Side-chain replacements in a nanobody against a DUF4154 protein

The target is a DUF4154 domain-containing protein from Oxalobacteraceae. Its site combines helices bearing alanines, aromatic rings and positive charges with neighbouring strands and loops that carry several arginines.

Target sequence: MAGLSRFALRRRAVRSLALPALLAMLAWSGAAAAQPSVENQVKAAYLFKFAGFVEWPEGSFTRTDSPLQIGVAGNDALADQLEQMVAGRTVAGHAISVRKLRRGDALHGVHILFIGAGERSSVIDMLAAARGQSVLTVSDADDSIALGCMIAFVVAQDRLRFDVALGQVNSSRLRISARMLAAANRVQGAT

Starting nanobody sequence: QVQLVETGGGLVQPGGSLRLSCTASGFTFGDSNMNWVRQAPGKGLEWLSLINPGGDDTSYADSVKGRFTISRDNAKNTLYLQMNSLQPDDTAVYFCARYEEEDFPSDGPNIGHWGQGTQVTVSS

Structure prediction before any mutation:
């Protein structure tokens, strides 16, 4: 007789199973619409693209086939997406290597440094560590240009775009191509 | 089809002035950032100037700041470059260029659309 009561509960359980299926569909839809993962895909695409539009000074690559290194600090999810995107691809004969970095890590061999928005002192310290080196500095922190960053991700016209601090770039040994500057949201002169 | 057509180039003496025009079609001109770039003989592309859609935010390369003025007329779908105090080093092919409104970035080296260019020659 307990089995017959369980059959009645199974019909109610079928109703309850329909609710979990609906919640799973909502969870799936929510996960598929998650803004941070889509935004990181766009940032990763930008970081890869920048590698093809920047010239590093002579001696920045030990060999002609030495990897182009992109350091990522303060956003491990971005680093993971970038690593997947660049796998098996090259820029100007360089394979692309992605490094997860922390505050205080050495920047040896880093060509592009992305610094995620986060603790302001961490952003300042990492920019200071990059100063005087031939490293393209990129950040999504709100005031990163004022802190001395070269490239800032911004939202403009409902799209992720980038601003260029041309004064910072010109005071470095880096050269940004005209094509990249033409795609910028804003280009700022010397600060 | 996006089209950008530069006009107004020519031969000018040092210290002279020239006004370039760029007529745009195939996109909403008033919604786009616009740029001027140039290529001197045997040189790479040089970015010169950028103007926002509203025309009230402009920027210039150090090499042309104070001598060149970018402007736009959105009613005419036209971008302008006023060039004053021209010197022999300004001799180049001049292009207007547009930010793409598609999903950016795309694969490959092409960021934006640009025209066929107009020749400017500064010589005595």
């Amino acid at each position: 007789m307990a089995g017959l009561s369980r059959f009645a509960l199974r019909r109610r359980a079928v109703r309850s199973l329909a609710l979990p299926a609906l919640l799973a569909m909502l969870a799936w839809s929510g996960a598929a619409a998650a803004q941070p993962s889509v935004e990181n895909q766009v940032k990763a695409a930008y970081l890869f693209k920048f590698a093809g539009f920047v010239e590093w000074p002579e001696g920045s690559f030990t060999r002609t086939d030495s990897p182009l290194q992109i350091g990522v600090a303060g956003n491990d999810a971005l680093a993971d997406q970038l690593e997947q995107m660049v796998a098996g691809r090259t820029v100007a004969g360089h394979a692309i290597s992605v490094r997860k970095l922390r505050r205080g890590d050495a920047l040896h061999g880093v060509h592009i440094l992305f610094i995620g928005a986060g603790e302001r002192s961490s952003v300042i310290d990492m920019l200071a560590a990059a100063r005087g080196q031939s490293v393209l500095t990129v950040s999504d922190a709100d005031d990163s240009i004022a802190l001395g960053c070269m490239i800032a991700f911004v939202v403009a016209q409902d799209r992720l775009r980038f601003d260029v601090a041309l004064g910072q770039v010109n005071s470095s040994r880096l050269r940004i191509s005209a094509r990249m500057l033409a795609a910028a949201n804003r280009v700022q002169g010397a600060t | 089809q996006v089209q950008l057509v530069e006009t107004g180039g020519g031969l000018v003496q040092p210290g002279g002035s020239l006004r370039l025009s760029c007529t745009a079609s195939g996109f909403t001109f008033g919604d786009s950032n616009m740029n001027w770039v140039r290529q001197a003989p045997g040189k790479g592309l040089e970015w010169l100037s950028l103007i926002n859609p509203g025309g009230d935010d402009t920027s210039y390369a150090d090499s042309v700041k104070g001598r060149f003025t970018i402007s736009r007329d959105n009613a005419k779908n036209t971008l302008y470059l006023q060039m004053n105090s021209l010197q022999p080093d300004d001799t180049a092919v001049y292009f207007c260029a547009r930010y793409e409104e598609e999903d950016f970035p795309s694969d490959g080296p092409n960021i934006g659309h640009w025209g066929q260019g107009t020749q400017v020659t500064v010589s005595s």

Residues are numbered sequentially along each chain, not by an antibody scheme. All structures and binding changes here are computed predictions, not measurements. Each mutant is made from and compared with the template, the best design so far, which at first is the starting nanobody.

What happens on changing the binder's serine 59 to threonine, in CDR2?

Result: Predicted binding is weaker. Ser59 rests against target Val187 and hydrogen-bonds to its backbone. Threonine keeps the hydroxyl but adds a methyl branch that may crowd this spot, though the mutant cannot be placed reliably enough to tell.

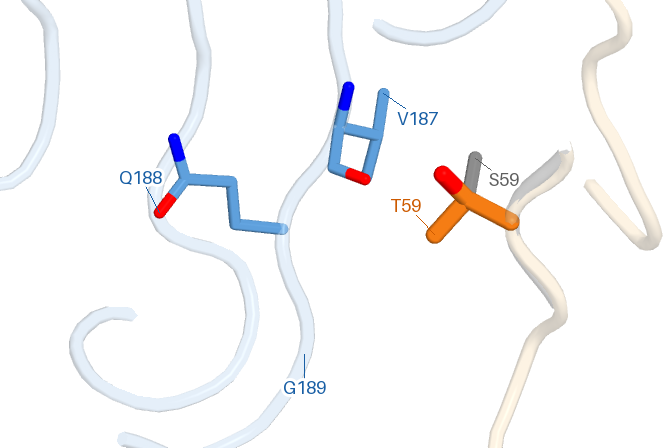
Serine 59 to threonine, overlaid on the template's pose, with the old side chain gray, the new one orange and target Val187, Gln188 and Gly189 blue. Dashes in these pictures mark polar contacts in a single prediction; some don't hold up in repeat predictions, and the text doesn't count them.

What about glycine 108 to methionine together with asparagine 110 to glutamate, both in CDR3?

Result: Predicted binding is essentially unchanged. Gly108 only grazes target Phe53, as Asn110 does target Lys49 and Arg179. Met108 gains a backbone hydrogen bond to Lys49, while Glu110 finds no lasting partner. Neither replacement is kept.

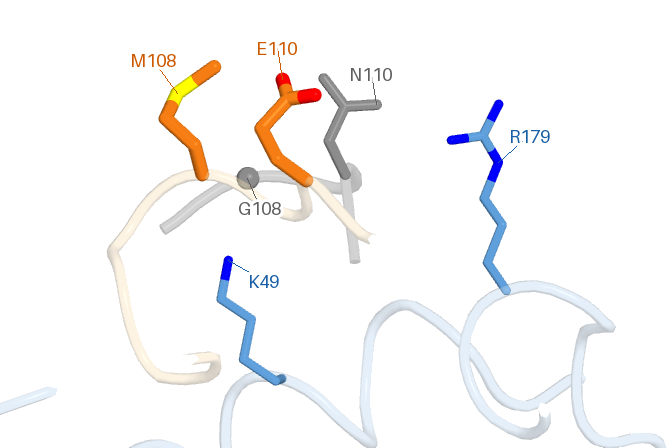
Glycine 108 to methionine and asparagine 110 to glutamate, with target Lys49 and Arg179.

How does asparagine 35 to isoleucine, in CDR1, fare?

Result: This is a far poorer predicted binder. Asn35 lies against target Ala182 and hydrogen-bonds to its backbone. Isoleucine's branched hydrocarbon cannot make that bond, which may be why the mutant has no dependable placement.

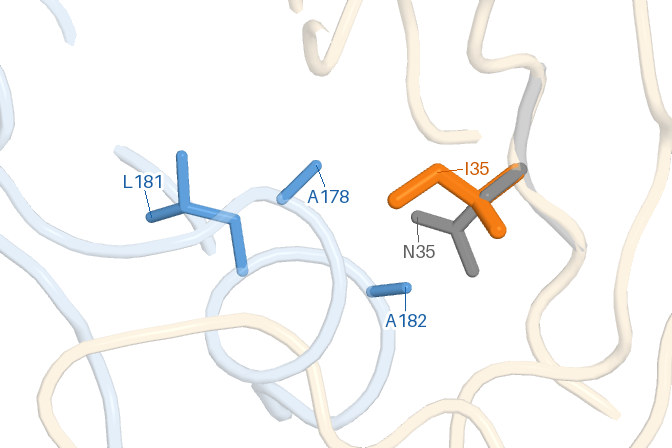
Asparagine 35 to isoleucine, overlaid on the template's pose, with target Ala178, Leu181 and Ala182.

Does changing aspartate 103 to glutamate, in CDR3, matter?

Result: Predicted binding stays about the same, and the template stands. The replacement lengthens the side chain and keeps its charge, and neither version holds a steady contact. Elsewhere, binder Asp107 loses its salt bridge to target Arg89, while binder Ile111 settles against target Arg179.

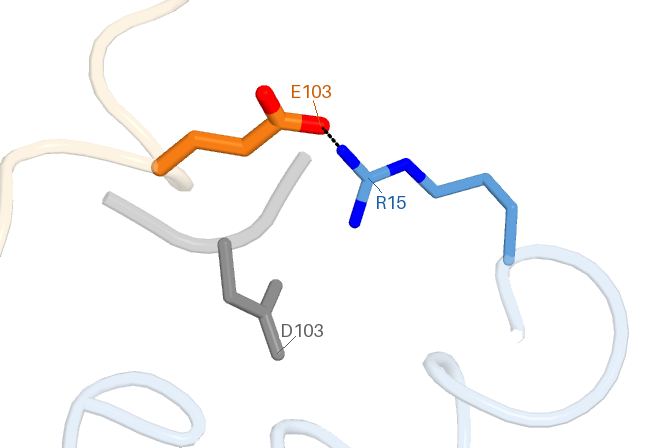
Aspartate 103 to glutamate, with the template overlaid on the mutant's pose and target Arg15 drawn.

What does serine 59 to alanine do?

Result: Predicted binding is little changed, so serine stays. Alanine gives up the hydrogen bond to target Val187 but still sits against that residue, suggesting that small size matters more here than the hydroxyl.

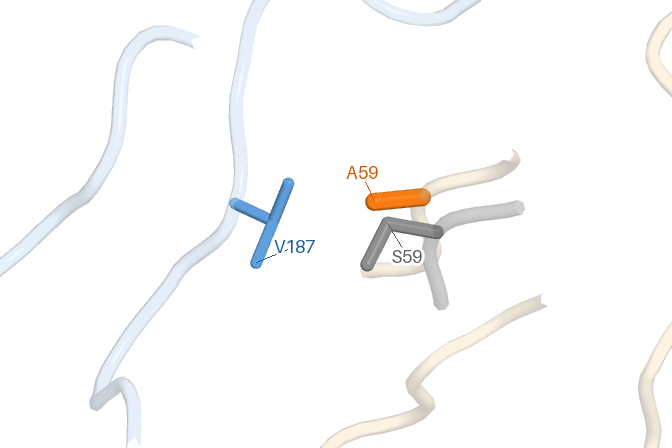
Serine 59 to alanine, beside target Val187.

And serine 59 to tyrosine?

Result: Predicted binding is greatly reduced. Serine's close fit against target Val187 gives way to an uncertain pose. With alanine tolerated, threonine worse and tyrosine much worse, the likely explanation is a lack of room.

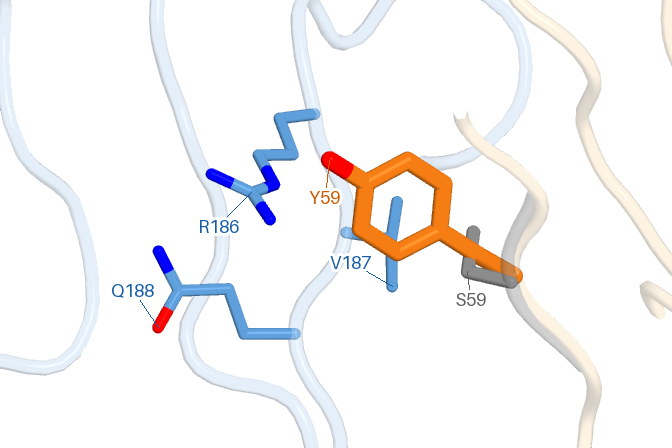
Serine 59 to tyrosine, overlaid on the template's pose, with target Arg186, Val187 and Gln188.

What follows from pairing asparagine 35 to arginine with glycine 108 to aspartate?

Result: Predicted binding is much weaker, and the mutant cannot be positioned with confidence. A long, charged arginine probably fits badly where Asn35 meets the backbone of target Ala182, although this pair does not separate the two replacements.

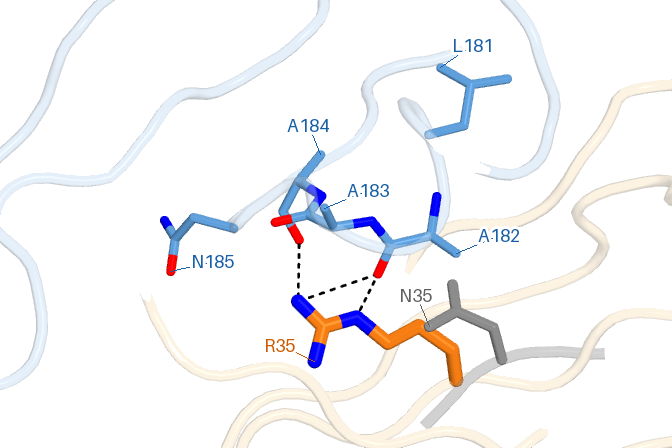
Asparagine 35 to arginine, with target Leu181 through Asn185.

How does the binder respond to proline 105 to leucine, in CDR3?

Result: Predicted binding is much stronger, and this mutant becomes the template. Pro105 touches target Ala45 and Tyr46, and leucine keeps both while reaching Lys49. Binder Phe104 also gains contact with target Phe50 and Phe53, and framework Leu45 with target Ala178. Trading proline's rigid ring for a larger hydrophobic side chain may let the loop settle more fully against the helix.

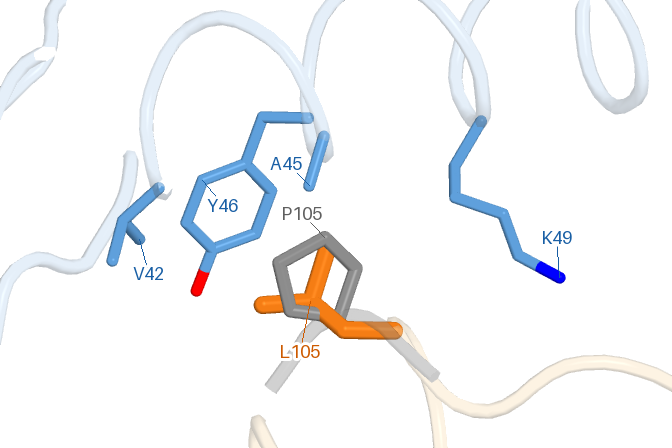
Proline 105 to leucine, with target Val42, Ala45, Tyr46 and Lys49.

What is the effect of glutamate 101 to tyrosine, also in CDR3?

Result: Predicted binding hardly moves, and glutamate stays. Glu101 forms salt bridges with target Arg159 and Arg161, whereas tyrosine lies against both. Aromatic rings sit well against arginine, which may offset the lost charge pairing.

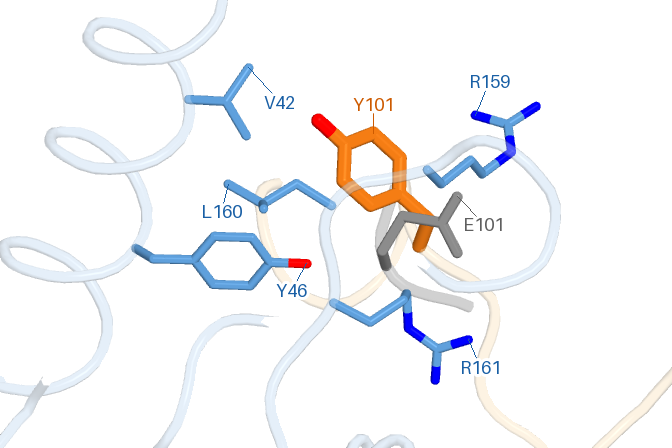
Glutamate 101 to tyrosine, with target Tyr46, Arg159 and Arg161.

What comes of asparagine 33 to glutamate, in CDR1?

Result: The mutant is a far poorer predicted binder, with no trustworthy pose. In the template, Asn33 hydrogen-bonds to the backbone of target Asn185. Glutamate is longer and its charged side chain cannot donate a hydrogen bond, so it plausibly suits that backbone badly.

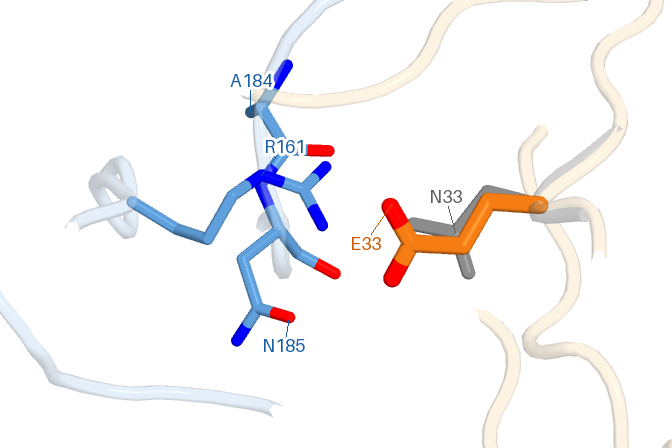
Asparagine 33 to glutamate, overlaid on the template's pose, with target Arg161, Ala184 and Asn185.

What if proline 53 to alanine, in CDR2, accompanies phenylalanine 104 to leucine, in CDR3?

Result: Predicted binding is about the same, and neither is kept. Ala53 loses only a faint contact with target Gln157. Leu104 retains the ring's contacts with target Tyr46, Phe53, Phe162 and Ala183, but not Lys49, Phe50 or Met180. A smaller hydrophobic residue apparently suffices in this setting.

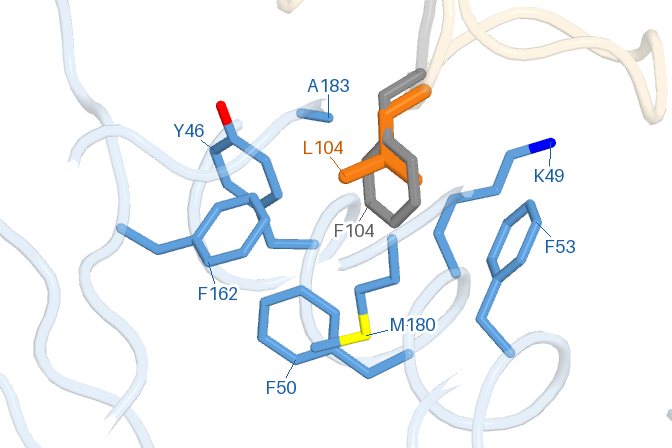
Phenylalanine 104 to leucine, among target Tyr46, Lys49, Phe50, Phe53, Phe162, Met180 and Ala183.

How about glutamate 100 to threonine, in CDR3?

Result: Predicted binding is improved, and Thr100 enters the template. Glu100 has a salt bridge with target Arg159, while threonine merely brushes target Ala183. These contacts do not explain the gain, but they show that a modelled salt bridge is not always worth keeping.

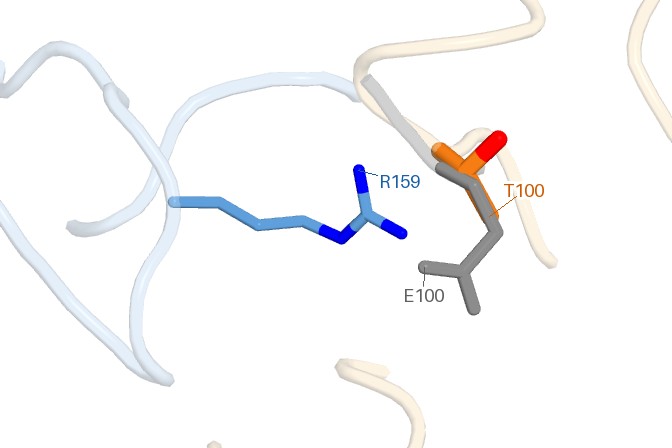
Glutamate 100 to threonine, beside target Arg159.

What does isoleucine 111 to alanine do, farther along CDR3?

Result: Predicted binding is effectively unchanged, so isoleucine remains. Its glancing contact with target Arg179 gives way to a backbone hydrogen bond with the same residue. The bulk of this side chain seems to contribute little.

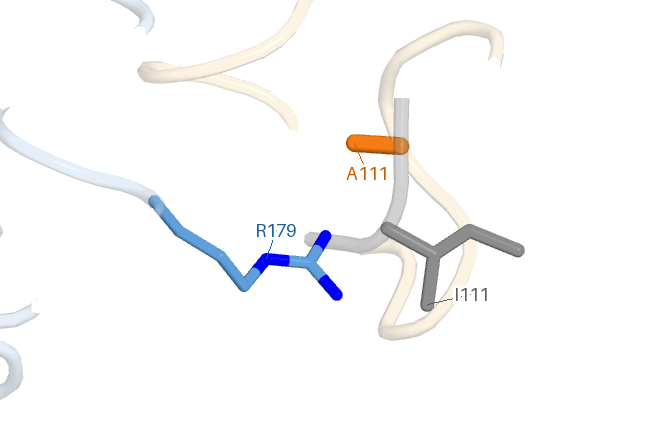
Isoleucine 111 to alanine, beside target Arg179.

And next door, asparagine 110 to aspartate?

Result: The mutant is a comparable predicted binder and is not adopted. Asn110 skims target Phe53 and Arg179, and aspartate forms a salt bridge with that arginine. The cost of taking the charges partly out of water may cancel their attraction.

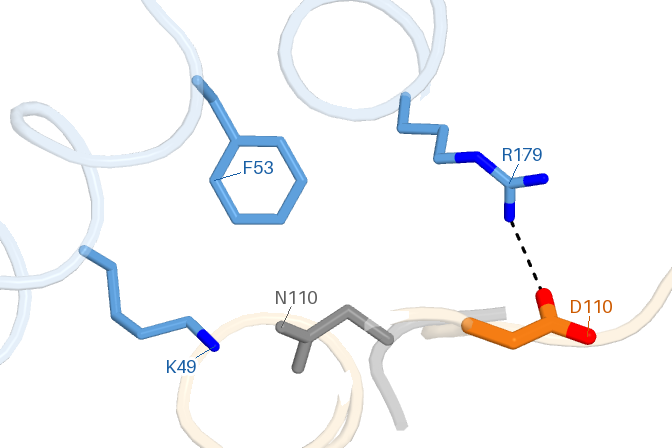
Asparagine 110 to aspartate, with target Lys49, Phe53 and Arg179.

What happens with serine 32 to tyrosine, in CDR1, plus glycine 108 to aspartate?

Result: This is a better predicted binder, and both replacements join the template. Neither position contacts the target steadily before or after, though binder Ile111 gains a backbone hydrogen bond to target Arg179. The effect may be indirect, through loop shape or overall charge, and cannot be assigned to either replacement. Tolerance of Asp108 here does suggest that Arg35 caused the loss in the earlier pair.

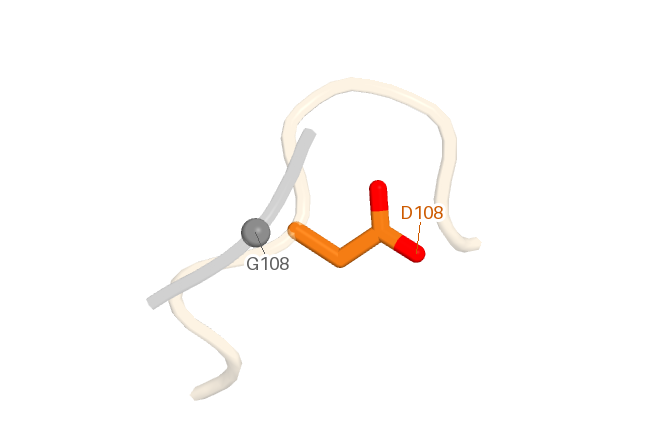
Glycine 108 to aspartate, with no target residue near enough to draw.

How does asparagine 35 to tyrosine fare?

Result: Predicted binding is sharply reduced. Tyrosine still touches target Ala182, but the hydrogen bond to its backbone disappears and the nanobody shifts. Taken with isoleucine and arginine, this points to a need for a compact polar side chain.

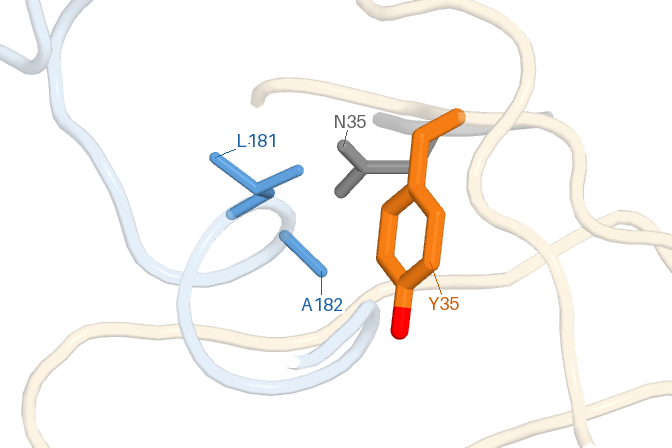
Asparagine 35 to tyrosine, with target Leu181 and Ala182.

What about phenylalanine 104 to leucine combined with leucine 105 to proline?

Result: Predicted binding is far weaker. The pose moves, position 104 loses target Tyr46, Lys49 and Phe50, and position 105 leaves target Ala45 and Tyr46 for fleeting contact with Lys49 and Phe53. Binder Ile111 also loses its bond to target Arg179. Proline is the likelier cause, since Leu104 is tolerated in an earlier mutant with Leu105, and position 105 alone makes a large difference.

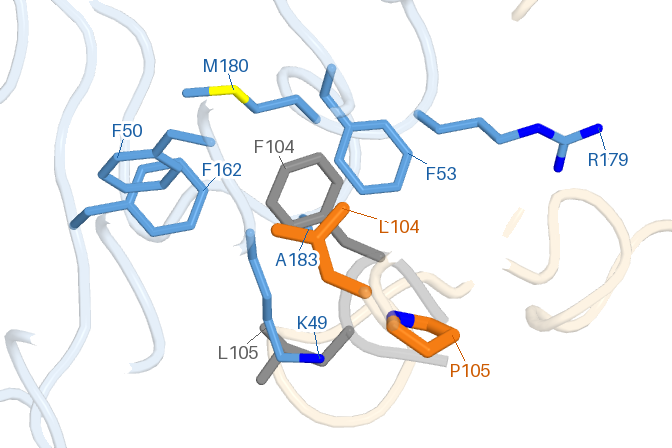
Phenylalanine 104 to leucine and leucine 105 to proline, with target Lys49, Phe50, Phe53, Phe162 and Met180.

The best design of the series, a far better predicted binder than the start, carries Tyr32, Thr100, Leu105 and Asp108.

Its sequence: QVQLVETGGGLVQPGGSLRLSCTASGFTFGDYNMNWVRQAPGKGLEWLSLINPGGDDTSYADSVKGRFTISRDNAKNTLYLQMNSLQPDDTAVYFCARYTEEDFLSDDPNIGHWGQGTQVTVSS

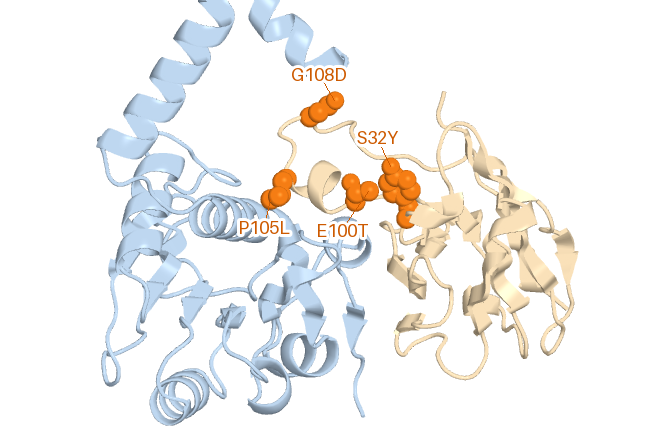
The whole final complex, with the target pale blue, the binder pale orange and side chains that differ from the start as orange spheres.

Against this target, the predictions favor hydrophobic residues at binder positions 104 and 105: phenylalanine, or perhaps leucine, in the target's aromatic cluster, then leucine against target Ala45 and Tyr46. They favor asparagines at 33 and 35 to meet the target backbone from Ala182 to Asn185, and a small serine or alanine at 59. Threonine is preferred to glutamate at 100, and Tyr32 with Asp108 is favored as a pair. Binder Leu45, Trp47 and Tyr99 cover the helix around target Ala182, and binder Asp57 pairs with target Arg186, though no mutant tests these.

The predictions disfavor proline at 105, added bulk at 59, glutamate at 33, and large or nonpolar residues at 35. Positions 101, 103, 110 and 111 tolerate the replacements tried, and despite the target's many arginines, an extra salt bridge is no assurance of stronger predicted binding.